# Fitting a nanobody to a response regulator receiver domain

The starting design is a 125-residue nanobody that sits against helices and a neighbouring strand of a Sphingomonadales response regulator receiver domain-containing protein. Every structure and binding effect here comes from computation, not experiment.

Target: MQTFLILEDEPLIAMDLKMAFEDAGYAAVTTIDNSEAISCIEQSNIEGAILDVSLGGGETCRKTADCLSERKIPFILHTGDLDRVGESLRAIDAPVIAKPRPADDVIAALLTLLGSTKPPVETH

Starting design: QVQLVESGGGSVQAGGSLRLSCAASGQTFSIVTMGWFRQAPGKEREGVAALNRVIDKTYYADSVKGRFTVSLDNAKNTVYLQMNSLKPEDTALYYCAALVPTLLPSGRIDFDDYWGQGTQVTVSA

Modelled complex:
């Protein structure tokens, strides 16, 4: 079973994403800050991630994004603060989805990105 | 760019069945979701049924559950709507729609909707 990381400090958004992954047949781990997310990456086999840019306490997802990039784990950014994307993440080469967006659409975008990093499987 | 062409509309008596088809052409690899909307005269457009092909999930309006079935033929890039036990309330112009995420040069993913021209379904009492 593939496991995905969610970095999101808003509990209802995190739960919507977790439920969308689980409904699609995947496992998902929700985390609220960089320390928790990095521990999860180190202790679990994470296949991909969805990161909120703005976290509590004025923190951004930068440390987690750097960790994922170092390990070549694909991820997308999911933010309501598009201005902060330009400030915080210019060095990070990752796709960005603006909030709000239905959780099913967000996870489908990540799963499509996973297909782009590996040869596509012919389904038709 | 994605183009959608609906077919299969027509007139039927209540209790009857129709099967709508929507053929997609162009950059169809990008489509995440295909679905059906309808608009009756004097009413707002409403979602009827949809299929997310990436997560293999279907969605139905409460008013059509158990009567309508959405399916996809990936080889033909064609989505179908099988409509059974039709009611006069199902009379509407039915539109096919496709949801396409696009990665812009800026790194932003925009979700674009593409629409067909619509096909008329008329259900007589």

Numbering is sequential along each chain, not by antibody convention, and residues are the binder's unless marked as the target's.

In CDR2, V54 and I55 rest on the target's helices, K57 forms salt bridges with target D23 and D104, and Y59 hydrogen-bonds to target D104. In CDR3, G107 and I109 make backbone hydrogen bonds with target V96, while L103, I109 and F111 cover the surface around it. Each candidate is built from and compared with the template, the best design so far.

## Across the binding loops

CDR1's V32 grazes target A108, while D56 and L104 have no lasting contacts. Which direction does binding move with V32I/D56G/L104R?

Prediction: Nowhere; it stays about flat, and the template stands. The nanobody adopts a different pose, with I32 brushing target P100.

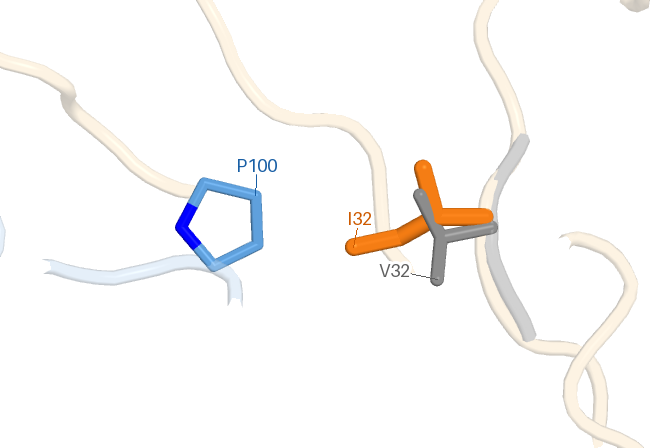
V32I near target P100, with the old binder overlaid on the new pose, the old side chain gray, the new one orange and the target blue. Only one of the repeated predictions is pictured each time, with dashes for its possible hydrogen bonds; the description keeps to bonds found in a majority of the models.

V54 lies against target A108 and L111, L103 against target P95, and F111 against target I97, R101 and D105. What is the expected affinity change for V54W/L103F/F111N?

Prediction: A large decrease. No reliable pose emerges. Crowding by two larger side chains or loss of the F111 ring could be responsible.

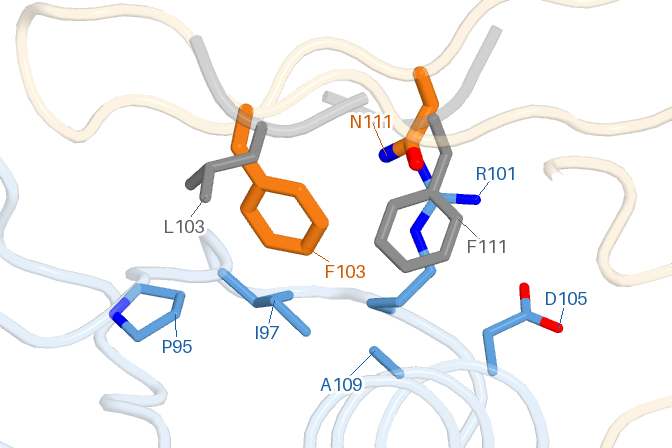
F111N and L103F, overlaid on the template's pose beside target P95, I97, R101 and D105.

V32 skims target A108, V54 meets target A108 and L111, and CDR3's P101 has no steady partner. How would you characterise the binding outcome of V32I/V54I/P101L?

Prediction: Greatly improved binding; this becomes the template. I32 and I54 keep their predecessors' contacts, and L101 reaches target A109. Extra nonpolar contact plausibly helps, though no single change can take the credit.

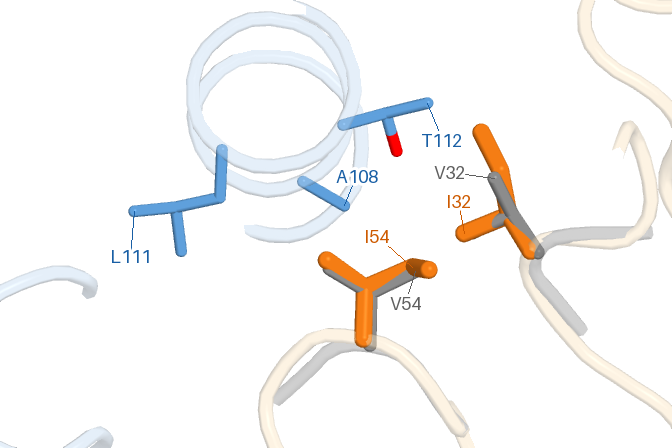
V54I and V32I beside target A108, L111 and T112.

N52 lightly touches target D104 and A108, G107 bonds to the backbone of target V96, and F111 covers target I97, R101 and D105. Would you keep N52D/G107D/F111T or drop it?

Prediction: Drop it; binding suffers badly. The pose is uncertain. An aspartate near target D104 may be repelled, another may disturb the backbone pairing, and threonine covers less surface than phenylalanine.

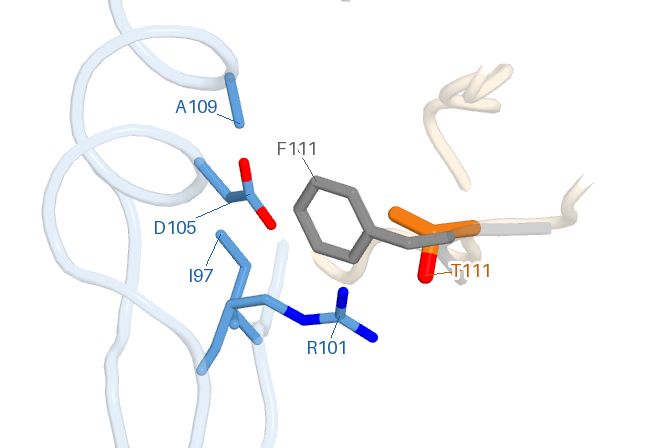
F111T, overlaid on the template's pose beside target I97, R101 and D105.

## CDR1 and CDR2 at the helices

I32 grazes target A108, I54 rests on target A108 and L111, and I55 meets target A24, D104 and I107. Is binding increased, decreased or unchanged by I32W/I54Q/I55M?

Prediction: Sharply decreased. The candidate cannot be placed reliably. A bulky tryptophan and a polar glutamine may both fit poorly against this largely nonpolar patch.

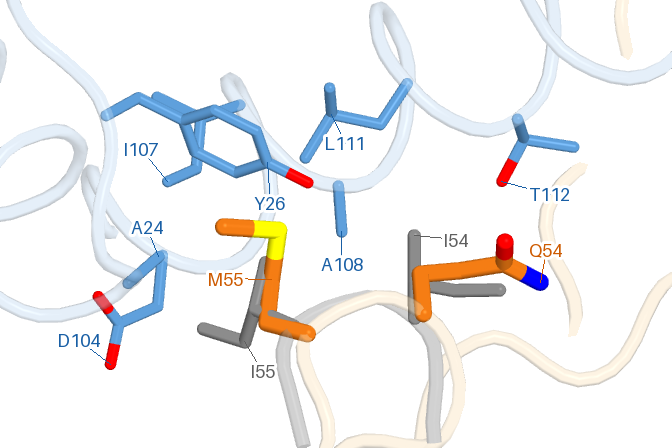
I55M and I54Q, overlaid on the template's pose beside target A24, D104, I107, A108 and L111.

F29 in CDR1 only just reaches target T112. Which direction does binding move with F29S?

Prediction: Nowhere to speak of, so the template stays. S29 makes no lasting contact, suggesting that the ring contributes little at this edge.

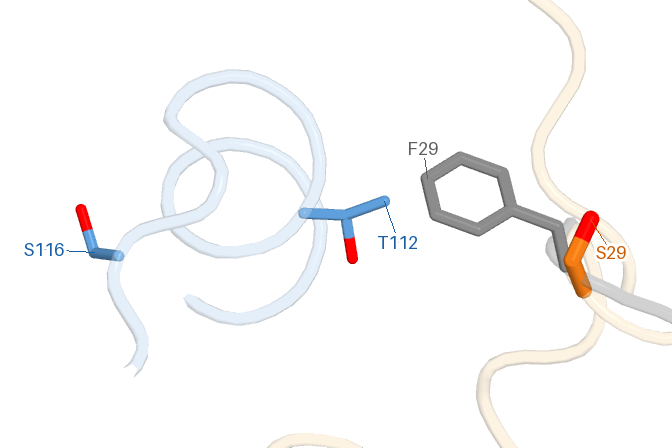
F29S near target T112 and S116.

Y59 hydrogen-bonds to target D104. What is the expected affinity change for Y59L?

Prediction: A decrease. L59 has no steady contact with the target. Leucine lacks tyrosine's reach and hydroxyl, so the lost hydrogen bond is the likely cost.

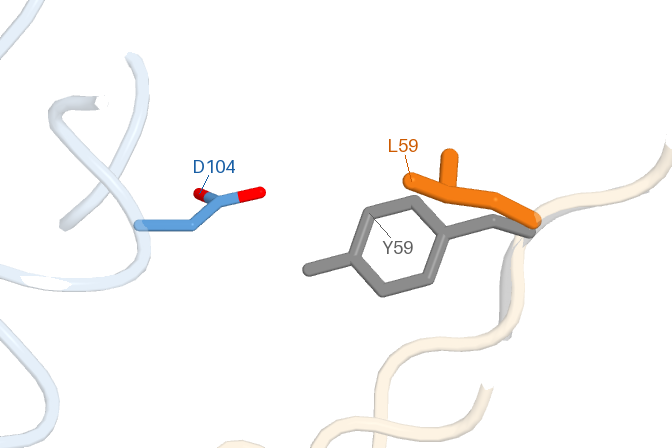
Y59L beside target D104.

## CDR3 and its neighbouring loops

I55 touches target A24, D104 and I107. I109 lies on target P95 and I97 and bonds to target V96, while F111 covers target I97, R101 and D105. How would you characterise the binding outcome of I55K/I109M/F111T?

Prediction: Severely impaired binding. No dependable pose is found. Losing the F111 ring is again a suspect, although a charge at position 55 or a flexible methionine could also disturb packing.

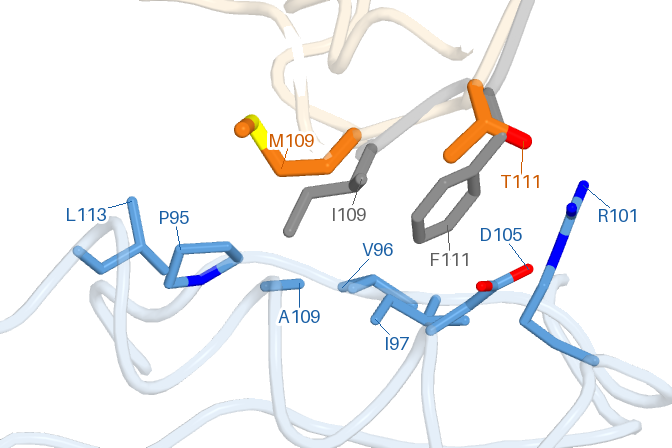
I109M and F111T, overlaid on the template's pose beside target P95, V96, I97 and R101.

I54 meets target A108 and L111, I55 meets target A24, D104 and I107, and I109 runs along target P95 to I97. Would you keep I54V/I55V/I109P or drop it?

Prediction: Either way; binding hardly shifts, and the template stays. The pose moves, with both valines still on the helix and P109 against target L113. Proline has no backbone NH to donate, and positions 107 and 109 both lose their bonds to target V96. L101 leaves target A109, and F111 leaves target R101. New contacts may compensate: I32 settles on target A109 and T112, and N52 bonds to the backbone of target D104.

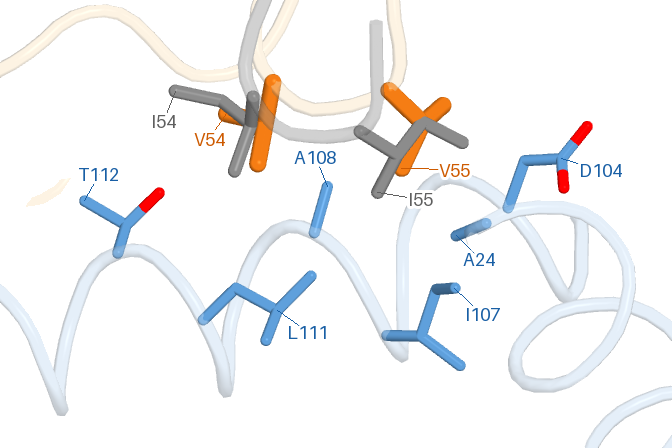
I55V and I54V beside target D104, I107, A108 and L111.

I54 rests on target A108 and L111, D56 has no stable partner, and I109 follows target P95 to I97. Is binding increased, decreased or unchanged by I54V/D56G/I109Y?

Prediction: Increased; this becomes the template. In a shifted pose, Y109 lies against target L113, S116 and T117 and hydrogen-bonds to the backbone of that serine. V54 holds the same patch, and G56 stays free. I32 and N52 gain the same contacts as in the previous candidate, while K57 loses target D23, L101 loses target A109 and G107 loses target V96. Tyrosine's reach along the helix may explain the gain, but its effect is not isolated.

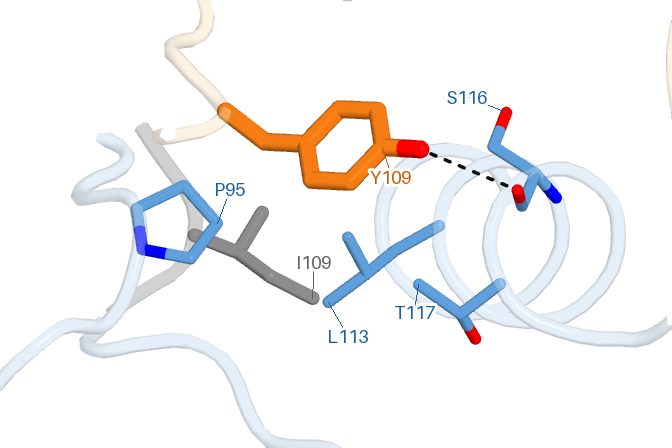
I109Y near target P95, L113, S116 and T117, with the old binder overlaid on the new pose.

Y109 now spans target L113, S116 and T117. How would you characterise the binding outcome of Y109H?

Prediction: Essentially unchanged binding; the template keeps tyrosine. H109 touches target L113 and hydrogen-bonds to target S116, though F111 loses touch with target V96. A smaller polar ring apparently does much the same job.

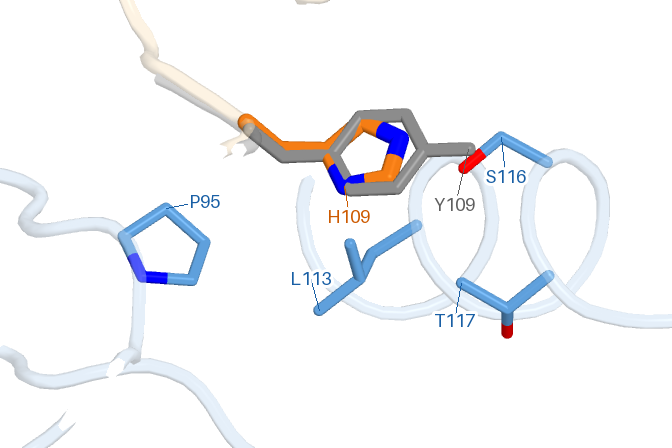
Y109H beside target L113, S116 and T117.

I32 sits on target A108, A109 and T112, K57 pairs with target D104, and Y109 meets target L113, S116 and T117. Would you keep I32E/K57E/Y109I or drop it?

Prediction: Drop it; binding suffers greatly. The pose is unresolved. Likely costs include burying a charge at position 32, facing target D104 with a like charge, and losing tyrosine's hydrogen bond.

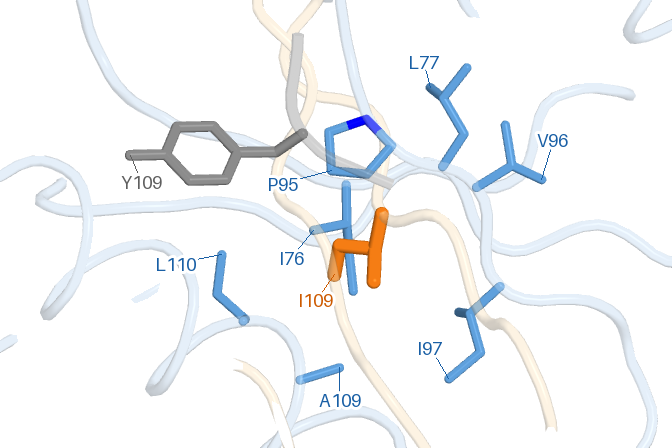
Y109I, overlaid on the template's pose near target I76, P95, V96 and I97.

## Between the target's strands and helix

F111 nestles among target I76, P95, V96, I97 and A109. Is binding increased, decreased or unchanged by F111W?

Prediction: Strongly decreased. No trustworthy pose remains. This lone change suggests that being aromatic is not enough: tryptophan is probably too large or the wrong shape for this nonpolar site.

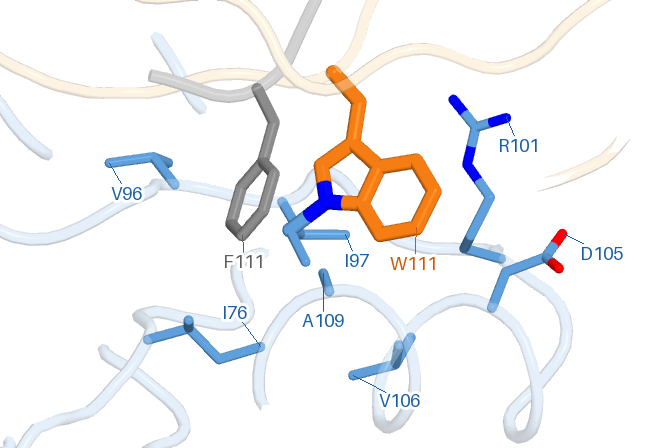
F111W beside target I76, V96, I97 and A109.

T33 brushes target D105, Y59 bonds to target D104, and L101 now lies on target T112 and L113. Which direction does binding move with T33S/Y59H/L101I?

Prediction: Steeply downward. These modest-looking changes leave no reliable pose. Histidine may fall short of target D104, and isoleucine's branch near the backbone may spoil the fit at position 101.

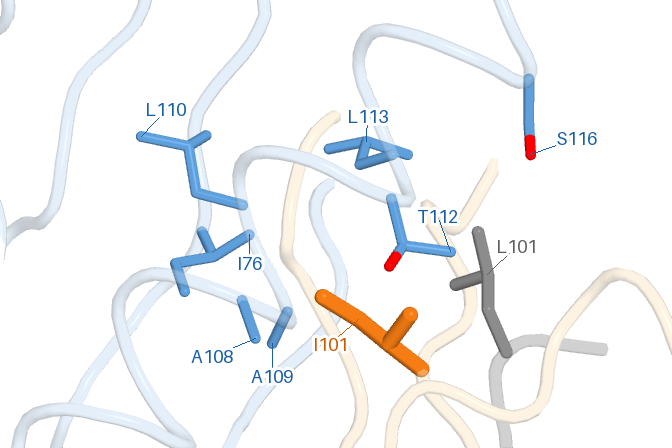
L101I, overlaid on the template's pose beside target A109, T112 and L113.

D112 in CDR3 has no lasting contact with the target. What is the expected affinity change for D112Y?

Prediction: An increase; this becomes the template. Y112 also lacks a steady partner, so its own contacts do not explain the gain. Nearby D110 acquires a hydrogen bond to the backbone of target V96, perhaps because the loop settles differently.

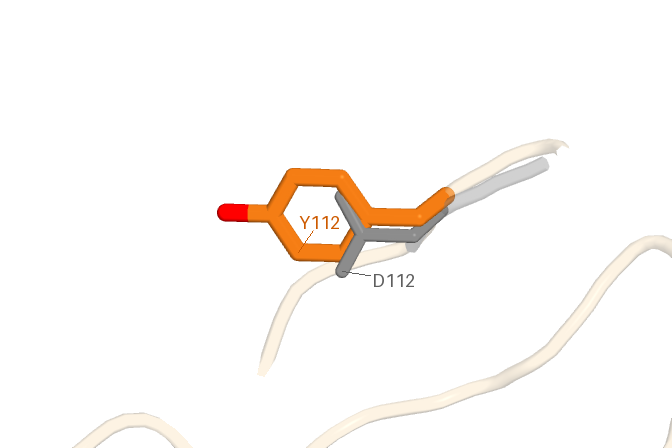
D112Y, with no target residue close enough to be drawn.

I55 touches target D104, D110 bonds to the backbone of target V96, and F111 sits among target I76, P95 to I97 and A109. How would you characterise the binding outcome of I55N/D110K/F111K?

Prediction: Heavily impaired binding. The candidate has no convincing placement. Burying lysine in the nonpolar F111 site is probably costly, and the other changes may remove useful contacts too.

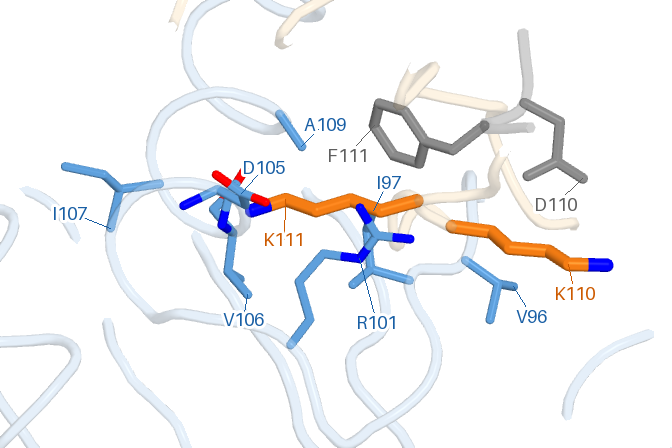
F111K and D110K, overlaid on the template's pose beside target V96, I97 and R101.

I32 meets target A108, A109 and T112, L101 meets target T112 and L113, and Y109 meets target L113, S116 and T117. Would you keep I32V/L101S/Y109I or drop it?

Prediction: Drop it; binding suffers severely. The pose becomes uncertain. V32 and I109 both occur in the starting design, but in this template, shrinking all three side chains probably removes too much contact along the helix.

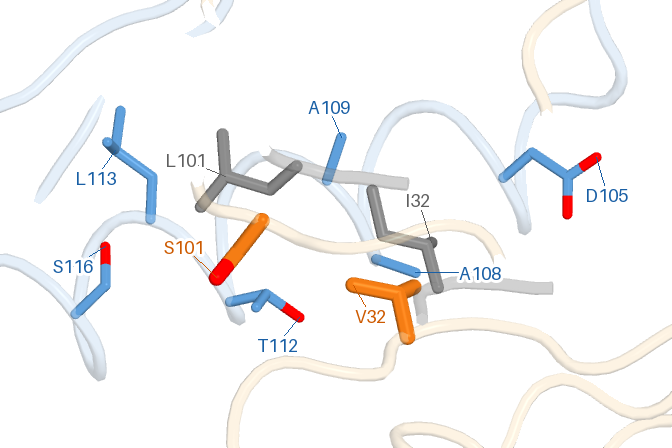
I32V and L101S beside target A108, A109, T112 and L113.

Y59 touches and bonds to target D104. In CDR3, L99 rests on target I97 and R101, and D113 forms a salt bridge with that arginine. Is binding increased, decreased or unchanged by Y59K/L99V/D113G?

Prediction: Greatly decreased. In a different pose, K59 only skims target D104, and V99 and G113 have no steady partners. Lysine's favorable charge apparently cannot offset the combined losses.

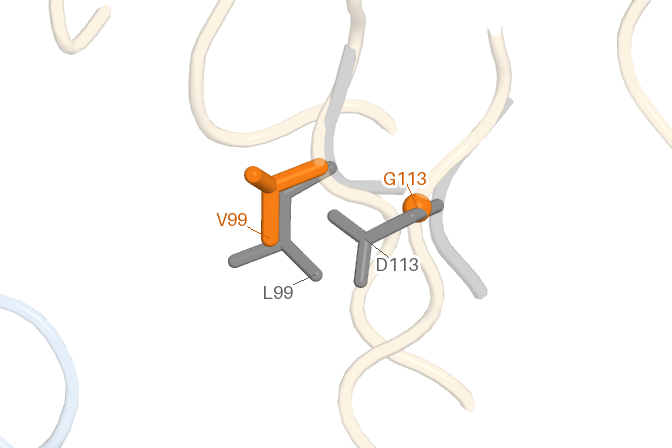
L99V and D113G, with the old binder overlaid on the new pose and no target residue close enough to be drawn.

## What the target's surface asks of a binder

The best design carries V32I/D56G/P101L/I109Y/D112Y, with position 54 back at valine. It is predicted to bind far better than the start, through a confidently modelled interface.

Final design: QVQLVESGGGSVQAGGSLRLSCAASGQTFSIITMGWFRQAPGKEREGVAALNRVIGKTYYADSVKGRFTVSLDNAKNTVYLQMNSLKPEDTALYYCAALVLTLLPSGRYDFYDYWGQGTQVTVSA

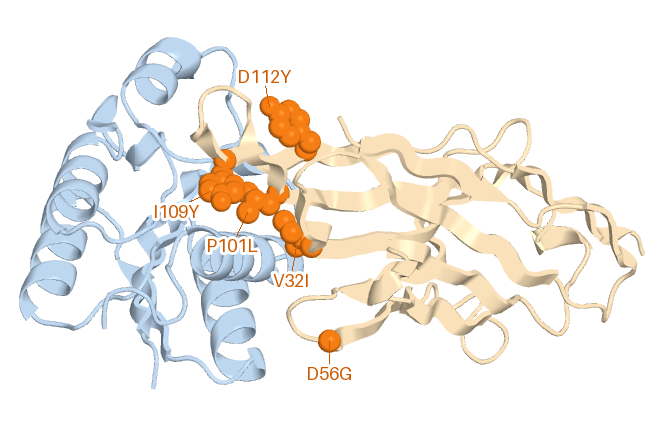
The whole final complex, with the target pale blue, the binder pale orange and side chains that differ from the start as orange spheres.

The predictions favor a row of aliphatic side chains, I32, V54 and L101, along the target helix from A108 to L113. Beyond them, position 109 suits a ring that can hydrogen-bond, either tyrosine or histidine. Phenylalanine is favored at position 111, between strands and helix: every candidate replacing it fares far worse, although only tryptophan is tried alone.

Polar contacts surround this core. N52, K57 and Y59 converge on target D104, with I55 alongside, and K57 also pairs with target D23. R108 pairs with target D93, D113 pairs with target R101 beside L99, and D110 bonds to the backbone of target V96. Tyrosine is favored over aspartate at position 112, apparently indirectly, while position 29 tolerates serine.

The predictions argue against replacing F111 or giving up the Y59 hydrogen bond. Less directly, since these changes come in groups, they also disfavor very bulky or charged residues on the nonpolar helix face, acids facing target D104, and shrinking several helix contacts at once.